# Substitutions in a nanobody against the HTH OST-type domain of zebrafish Tudor domain-containing protein 7A

The nanobody covers a mostly helical surface of this domain, where leucine, methionine and alanine form a hydrophobic patch. A lysine and an arginine lie along one side, and polar residues lead into a neighbouring loop.

Target sequence: DVELVKKMLRAVLQSSKHGVAMARLQGDYRALTGEMIPFRKFGHDTLESFLRSIPGVVRLERSITGEVMCFAGV

Starting nanobody: EVQLVESGGGLVQPGGSLTLSCAASGFISNVVFNAWYRQAPGKKRELVAGIFDDGDSFYMDSVKGRFTISRDNAKNSVYLQMNSLRAEDTAVYYCAALGPSRPGGIYWGQGTLVTVSS

Computed backbone of the complex, before any changes:
């Protein structure tokens, strides 16, 4: 259920004041849920594609070093 | 050091009710999310219900309509009201808290046993 995944992502991101590197997001999500973010189930080939499809939950920014950082949405 | 302490577990008949409580023994600043998990014998720990600091809450499908999570900020406590209990609800129930002072970190309780049996 995509709504549950969104809630769990909200929990991860709102607990992280300084953002979460996208490379670490699956680990933080799994620590809370026991599972990986199931982006393929929602029709996406990559995690980034899924996250960009839910801007109310996740805001993505690319750092100077090229790393994608994830923040809680508005 | 902060500890979460669950209480309210016990033996109850199918169809019965229990209220689980979770209290923090110390101060956790800015808790943004509280949850109840459960672990049945031989199974993985699973999320049961969660509640955010604005009151938004959600539930596993298997407990929706039967369980209610709530939070009392004045008492620094979280509750799980469990109604219409079934044998499949038998598990050790754990409360959890997540806050921004510890990114990716989860505070866990030690658990309280709920047994639903005739």
């Amino acid at each position: 259920d995509v709504e549950l995944v969104k809630k769990m992502l909200r929990a991860v991101l709102q607990s992280s004041k300084h953002g979460v590197a996208m490379a670490r997001l699956q680990g933080d999500y799994r620590a809370l849920t026991g599972e990986m973010i199931p982006f393929r189930k929602f029709g996406h080939d990559t995690l980034e594609s899924f996250l960009r499809s839910i801007p109310g939950v996740v805001r993505l920014e690319r750092s100077i070093t090229g790393e994608v950082m994830c923040f809680a949405g508005v | 050091e902060v500890q979460l302490v669950e209480s309210g577990g016990g033996l109850v008949q199918p169809g019965g009710s229990l209220t689980l409580s979770c209290a923090a023994s110390g101060f956790i600043s800015n808790v943004v999310f509280n949850a109840w998990y459960r672990q049945a014998p031989g199974k993985k720990r699973e999320l049961v219900a969660g509640i955010f600091d604005d009151g938004d809450s959600f539930y596993m499908d298997s407990v929706k309509g039967r369980f209610t999570i709530s939070r009392d900020n004045a008492k620094n406590s979280v509750y799980l009201q469990m109604n219409s209990l079934r044998a499949e609800d038998t598990a050790v129930y754990y409360c959890a808290a997540l806050g921004p002072s510890r990114p990716g970190g989860i505070y866990w309780g030690q658990g309280t046993l709920v047994t639903v049996s005739s």

Initially, binder Phe33, Leu47, Phe58, Leu98 and Ile106 cover target Leu4, Met8, Ala11, Ala31 and Leu32. Binder Phe52 lies against target Lys7, Arg10 and Ala11, while binder Asp54 and Asp56 pair with the two basic residues.

All structures here are predicted, and every binding outcome is computed from their interfaces rather than measured. Each mutant is built on and compared with the incumbent, the best design so far.

## Phe33Ile, Phe52Glu, Leu98Ser, Gly104His

This mutant's predicted affinity for the target falls sharply. No reliable pose emerges, so the new contacts are unknown. Plausibly, replacing three side chains around target Ala11, two with polar groups, strips away too much hydrophobic cover.

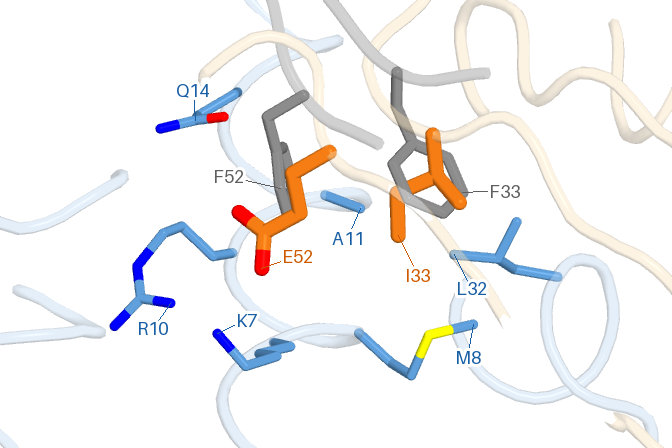
Phe52Glu and Phe33Ile, with old side chains in gray, new ones in orange, and target residues including Met8, Arg10 and Ala11 in blue. Each close-up shows one of several predicted models, with close polar atoms joined by dashes; the description keeps to bonds found in a majority of the models.

## Phe33Val, Pro100Glu

With Phe33Val and Pro100Glu, the complex is expected to form about as readily as before. Binder Val33 keeps target Ala11 but no longer reaches Met8 or Leu32. Binder Glu100 trades proline's contact with target Ser15 for backbone hydrogen bonds to Ser16 and Lys17 and a salt bridge to Lys17. Gains and losses may cancel.

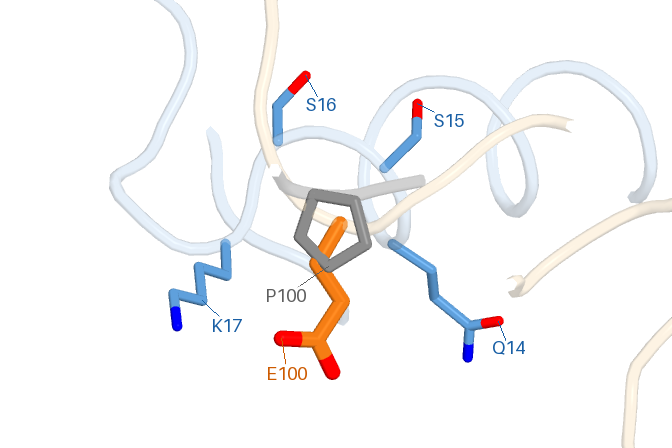
Pro100Glu beside target Ser15, Ser16 and Lys17.

## Phe33Tyr, Asp53Glu

Carrying Phe33Tyr and Asp53Glu, the binder forms a weaker modelled interaction than the incumbent. Binder Tyr33 keeps target Met8 but loses Ala11 and Leu32, and the pose shifts. Binder Glu53 only grazes target Gln14. The tyrosine hydroxyl may sit poorly on the nonpolar patch.

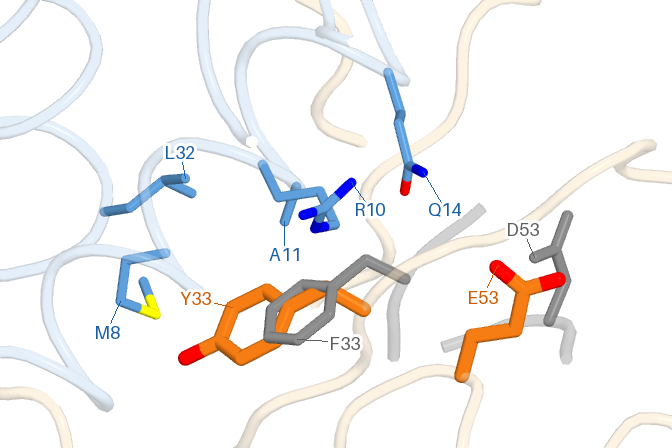
Phe33Tyr and Asp53Glu with target Met8, Arg10, Gln14 and Leu32.

## Phe52Tyr, Gly99His, Pro100Asn

The prediction is that these three substitutions leave binding about unchanged. Binder Tyr52 preserves the ring's contacts and adds a hydrogen bond to the target Lys7 backbone, while binder Asp56 loses its salt bridge to that lysine. Binder His99 and Asn100 meet target Ser15 much as their predecessors do.

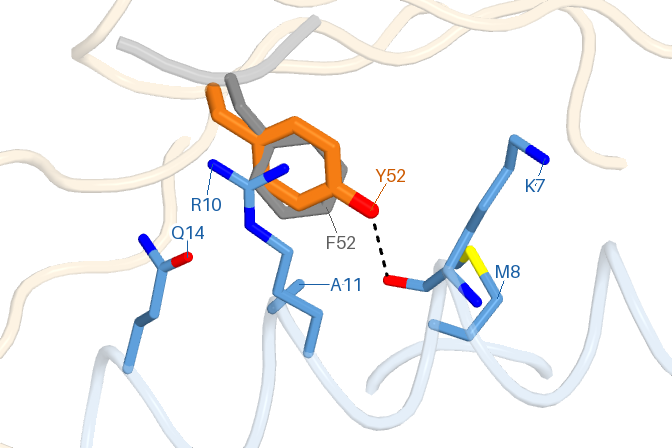
Phe52Tyr with target Lys7, Arg10 and Ala11.

## Val32His, Phe58Ala

The change to His32 and Ala58 makes the binder's computed hold neither tighter nor looser. Histidine gives up valine's packing against target Gln14 and Ser15, and alanine keeps target Lys7 but loses Leu4 and Met8. New hydrogen bonds to target Lys7 and Gly34 may compensate, and the ring at binder position 58 appears dispensable.

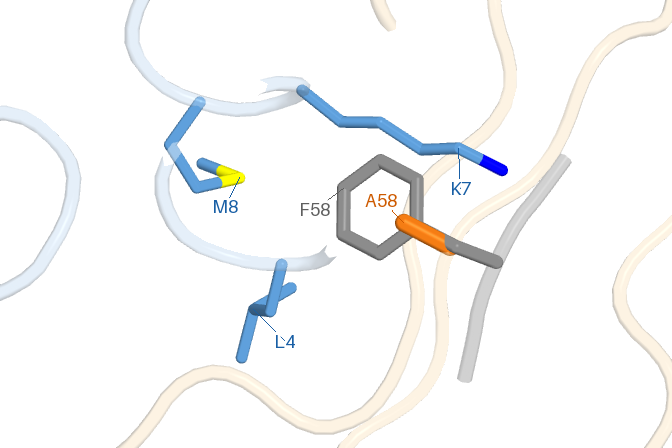
Phe58Ala with target Leu4, Lys7 and Met8.

## Asp54Tyr, Gly99Thr, Pro103Leu, Ile106Leu

With these four substitutions, the predicted hold loosens. Target Arg10 loses its salt bridges to binder positions 54 and 56, receiving a hydrogen bond from the tyrosine instead. Binder Leu106 keeps target Leu32 but loses Ala31, while the other two new residues make little or no contact. Lost charge pairing is a likely contributor.

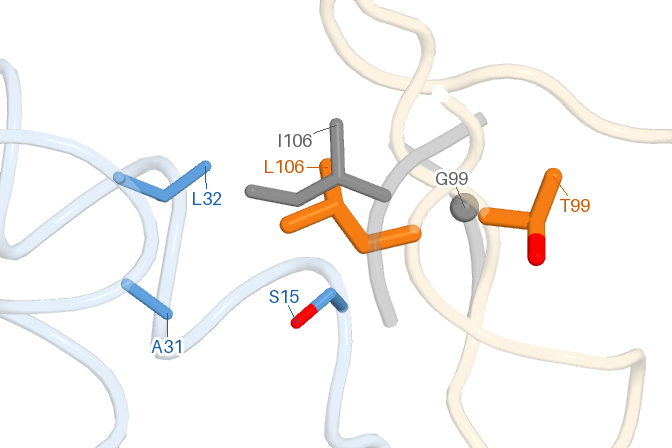
Ile106Leu and Gly99Thr with target Ser15, Ala31 and Leu32.

## Phe52Leu, Asp54Trp, Leu98Lys, Ile106Tyr

This mutant's predicted affinity drops steeply, and its position on the target is uncertain. Judging from the old contacts, Leu98Lys brings a charge to the hydrophobic patch at target Ala11 and Leu32, while Asp54Trp removes an acidic partner of target Arg10.

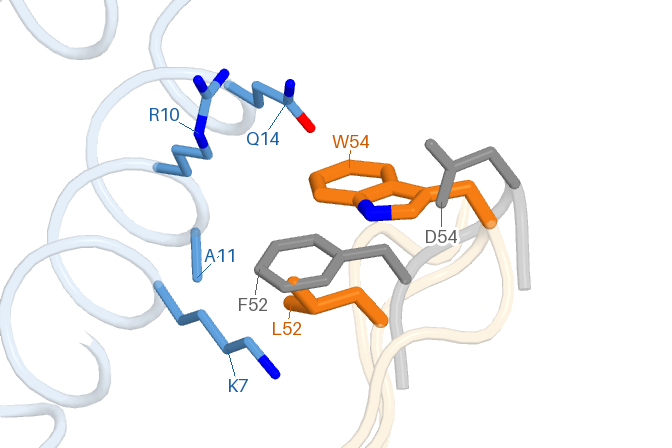
Phe52Leu and Asp54Trp with target Lys7, Arg10 and Ala11.

## Phe58Ile, Pro100His, Pro103Asn

After these substitutions, the complex is expected to form less readily. Binder Ile58 retains target Leu4, Lys7 and Met8, and binder His100 leaves target Ser15 to hydrogen bond with the Gln14 backbone. Binder Lys44 approaches the like-charged target Arg30, but the contacts offer no clear explanation.

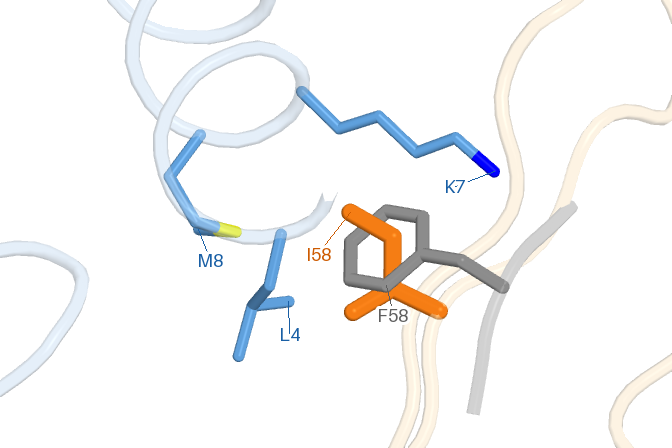
Phe58Ile with target Leu4, Lys7 and Met8.

## Leu98Gln, Gly99Ser

Carrying Leu98Gln and Gly99Ser, the binder has a far weaker predicted interaction than the incumbent. Glutamine hydrogen bonds to target Ser15 but abandons Ala11 and Leu32, and serine makes no lasting contact. The pose shifts, and binder Tyr37 also lets go of target Leu32. This suggests that binder Leu98 is a hydrophobic anchor.

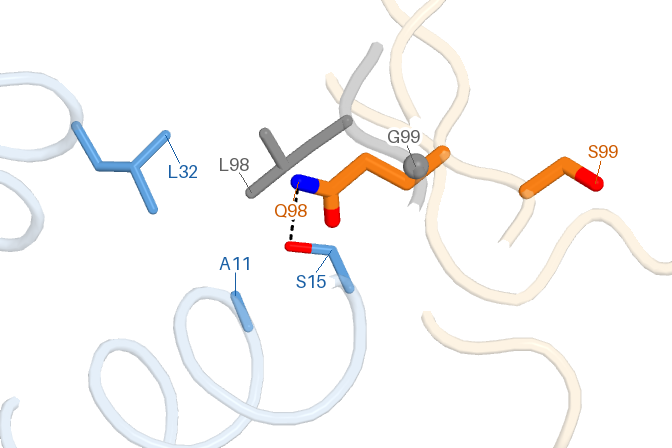
Leu98Gln and Gly99Ser with target Ala11, Ser15 and Leu32.

## Gly99Val, Ile106Leu

The prediction is that Gly99Val with Ile106Leu weakens binding. Binder Val99, like glycine, only brushes target Ser15. Binder Leu106 again misses target Ala31, and binder Val32 loses target Gln14 and Ser15. New hydrogen bonds elsewhere apparently do not repay the lost packing. The starting nanobody is still the incumbent.

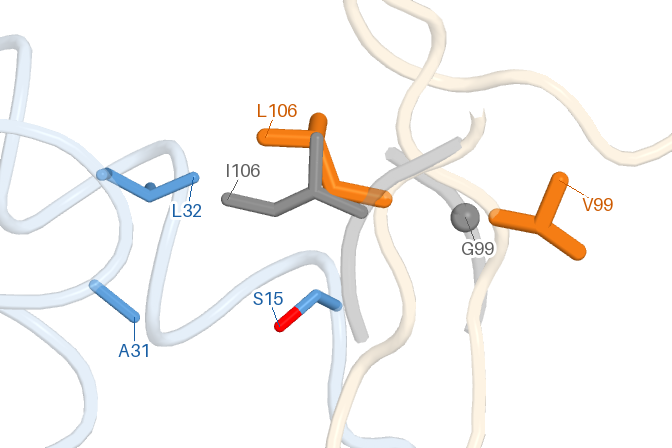
Ile106Leu and Gly99Val with target Ser15, Ala31 and Leu32.

## Asp53Ser, Phe58Leu

The change to Ser53 and Leu58 gives the binder a tighter computed hold, and both are carried forward. Leucine covers target Leu4, Lys7 and Met8 as phenylalanine does, while serine drops a marginal contact with target Arg10. The binder backbone gains hydrogen bonds to target Lys7 and Lys17, perhaps because smaller side chains let it settle differently.

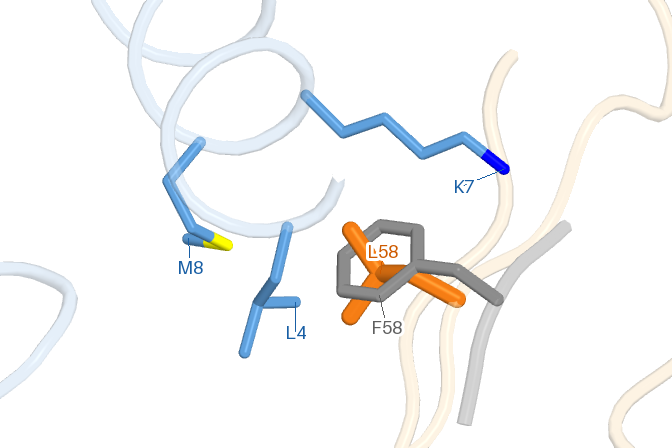
Phe58Leu with target Leu4, Lys7 and Met8.

## Phe52Leu, Leu58Val

With Phe52Leu and Leu58Val, the modelled hold loosens. Binder Leu52 loses target Lys7, binder Val58 and Met60 both lose target Leu4, and the backbone hydrogen bond to target Lys17 disappears. Shrinking both side chains together may leave this end of the helix too thinly covered.

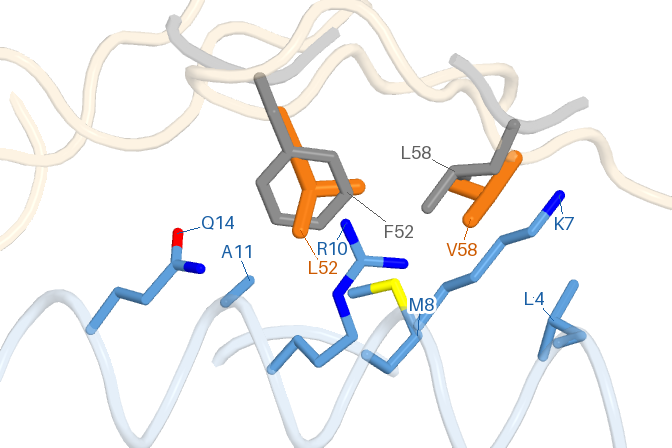
Phe52Leu and Leu58Val with target Leu4, Lys7, Met8 and Arg10.

## Gly99Pro, Ser101Gly, Arg102Tyr, Gly104Leu

This mutant's predicted affinity is roughly maintained, and the incumbent stays. Binder Tyr102 exchanges arginine's hydrogen bonds with target Ser15 and Ser16 for one with Arg24. Binder Gly101 bonds to the target Ser15 backbone and binder Leu104 reaches target Asp28, but the bond to target Lys17 is lost. The trade seems even.

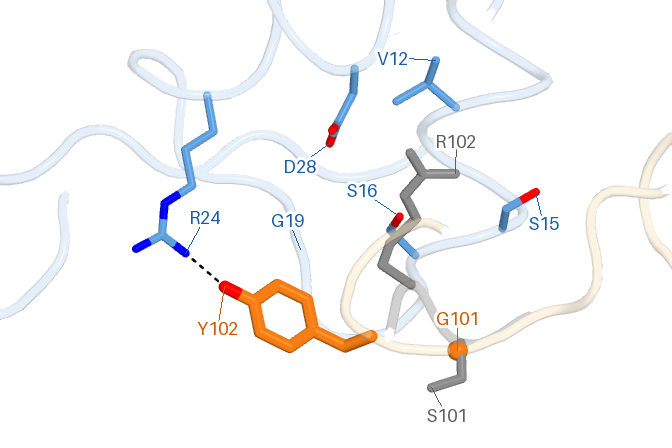
Arg102Tyr and Ser101Gly with target Ser15, Ser16 and Arg24.

## Phe33Leu, Pro100Leu, Arg102Asp, Gly104Leu

With these substitutions, the complex is expected to form more readily, and all four enter the incumbent. Binder Leu100 rests against target Ser15 and Lys17, and binder Leu104 adds contacts with target Val12 and Asp28. Binder Asp102 hydrogen bonds to target Ser16 and the Lys17 backbone, where an acid may suit the nearby positive charge. Binder Leu33 only skims target Ala11, so the gain probably lies in CDR3, though no substitution is isolated.

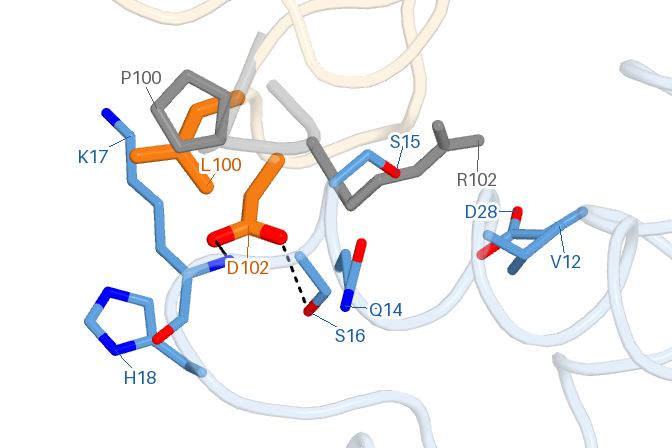
Arg102Asp and Pro100Leu with target Ser15, Ser16 and Lys17.

## Asp56Thr, Ser57Asp, Tyr59Leu, Ile106Trp

Carrying this set, the binder forms a much weaker modelled interaction than the incumbent. Binder Thr56 loses the salt bridges to target Lys7 and Arg10. Binder Asp57 keeps only the existing backbone hydrogen bond, suggesting that the acid's exact position matters. Binder Trp106 still meets target Leu32, but binder Leu98 no longer does, possibly through crowding.

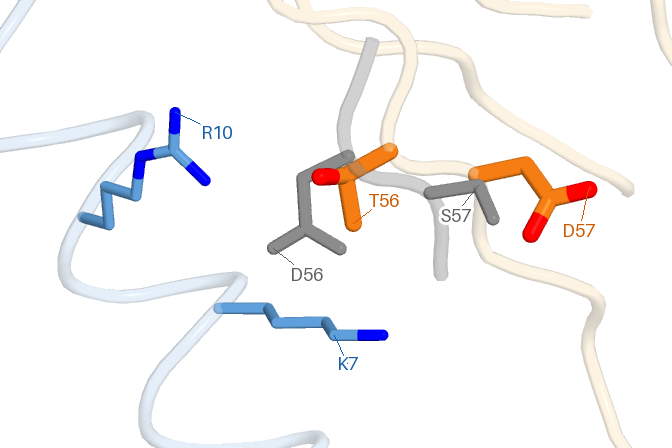
Asp56Thr and Ser57Asp with target Lys7 and Arg10.

## Phe52Leu, Leu100Arg, Asp102Tyr

The prediction is that this combination leaves binding about unchanged, and it is not kept. Binder Leu52 loses target Arg10, while binder Arg100 retains leucine's contacts and bonds to the target Gln14 backbone. Binder Tyr102 leaves target Lys17, packs against Val20 and hydrogen bonds to Arg24 and Asp28. These additions may offset the losses.

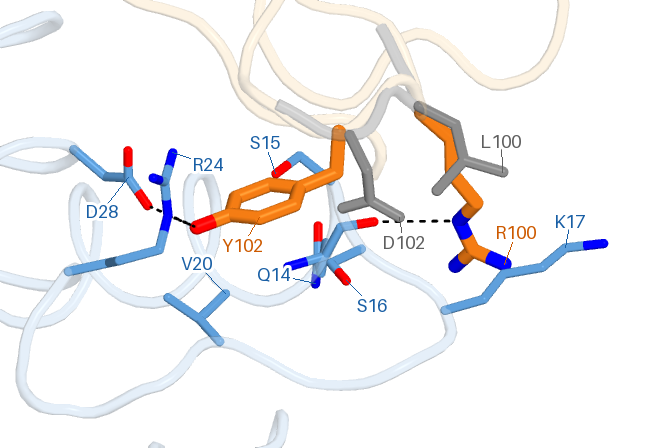
Asp102Tyr and Leu100Arg with target Gln14, Lys17, Arg24 and Asp28.

## Asp56Glu, Tyr59Leu, Asp102Glu

The effect of these changes is a slightly looser computed hold. Binder Glu56 keeps both salt bridges, but binder Phe52 loses target Arg10 and Ala11. Binder Glu102 retains target Ser16 and loses Lys17, and binder Leu59 drops a faint contact with target Leu4. The longer acids may preserve charge at some cost in fit.

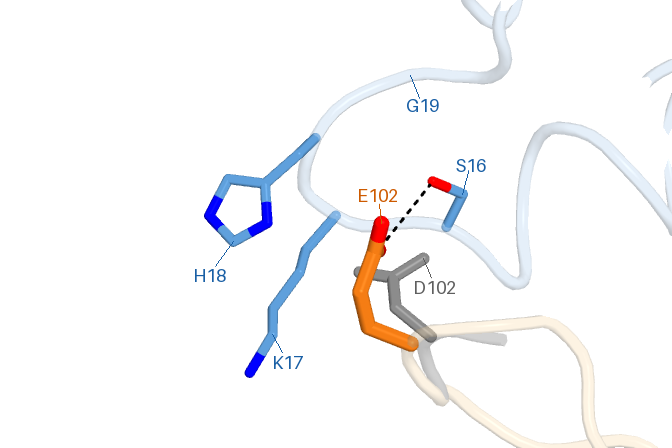
Asp102Glu with target Ser16, Lys17 and His18.

## Phe52Leu, Ser57Thr, Leu58Asn, Pro103Glu

With these four substitutions, the predicted hold loosens. Binder Asn58 keeps target Leu4 but loses Lys7 and Met8, and binder Leu52 loses target Arg10. Binder Thr57 preserves its backbone bond, while Glu103 has no stable partner. A polar amide may be a poor match for the methionine.

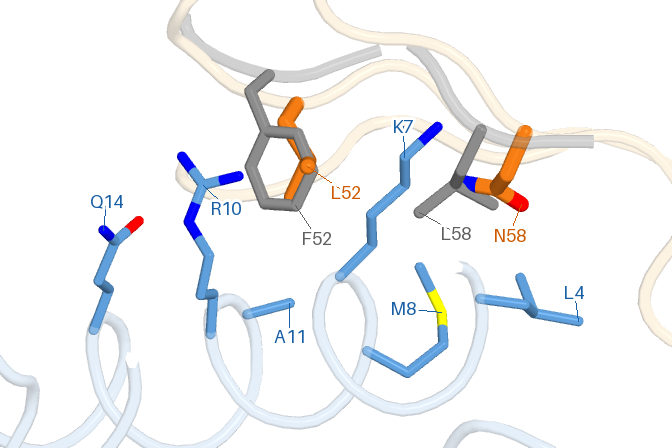
Phe52Leu and Leu58Asn with target Leu4, Lys7, Met8 and Arg10.

## Asn30Ser, Leu58Val, Gly99Val

This mutant's predicted affinity increases slightly, making it the incumbent. Binder Val58, here alongside Phe52, retains target Leu4, Lys7 and Met8. Binder Ser30 makes no lasting contact, and Val99 only brushes target Ser15. Some packing is lost elsewhere, so the contacts do not explain the small gain.

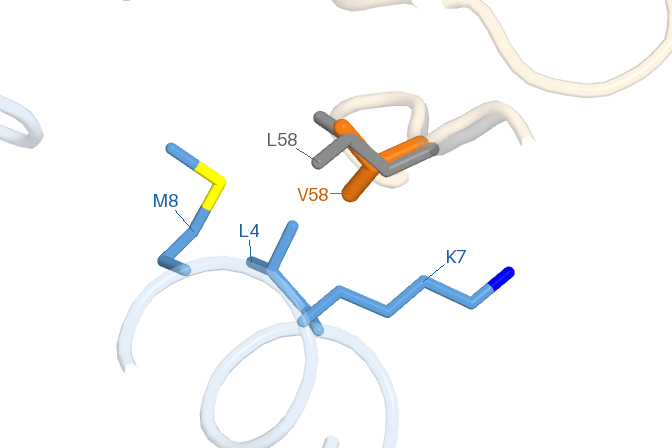
Leu58Val with target Leu4, Lys7 and Met8.

## The final design and what this target wants

The best design carries Asn30Ser, Phe33Leu, Asp53Ser, Phe58Val, Gly99Val, Pro100Leu, Arg102Asp and Gly104Leu. Its interface is confidently modelled, and its predicted binding is far stronger than that of the starting nanobody.

Final nanobody: EVQLVESGGGLVQPGGSLTLSCAASGFISSVVLNAWYRQAPGKKRELVAGIFSDGDSVYMDSVKGRFTISRDNAKNSVYLQMNSLRAEDTAVYYCAALVLSDPLGIYWGQGTLVTVSS

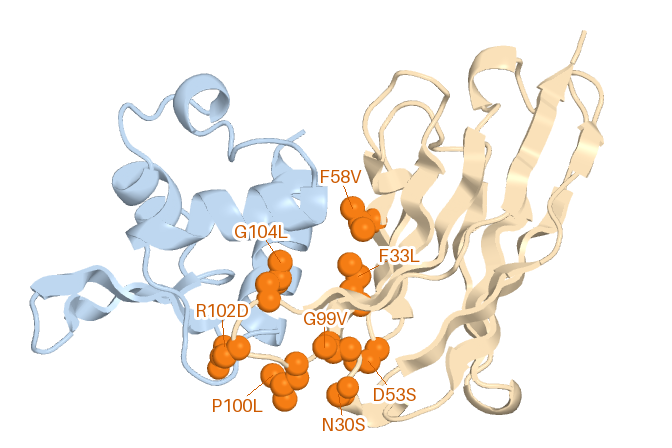
The whole final complex, with the target in pale blue, the binder in pale orange and side chains that differ from the start as orange spheres.

Every mutant combines substitutions, so preferences at single positions are inferences. The predictions favor hydrophobic cover over target Ala11 and Leu32 from binder Leu98, supported by Tyr37 and Ile106. Over target Leu4, Lys7 and Met8, they favor leucine or valine at binder position 58, with an aromatic ring nearby at 52. Target Lys7 and Arg10 are best served by aspartates at binder positions 54 and 56.

Along target Ser15 to His18, the favored combination is packing from binder Leu100 and hydrogen bonding from Asp102, with binder Leu104 reaching target Asp28. CDR3 tolerates alternatives, including arginine at 100 together with tyrosine at 102.

The predictions argue most strongly against polar or charged residues at binder position 98. They also discourage removing the acids at 54 or 56, replacing Ile106, especially with a large aromatic, and placing tyrosine at 33 or asparagine at 58.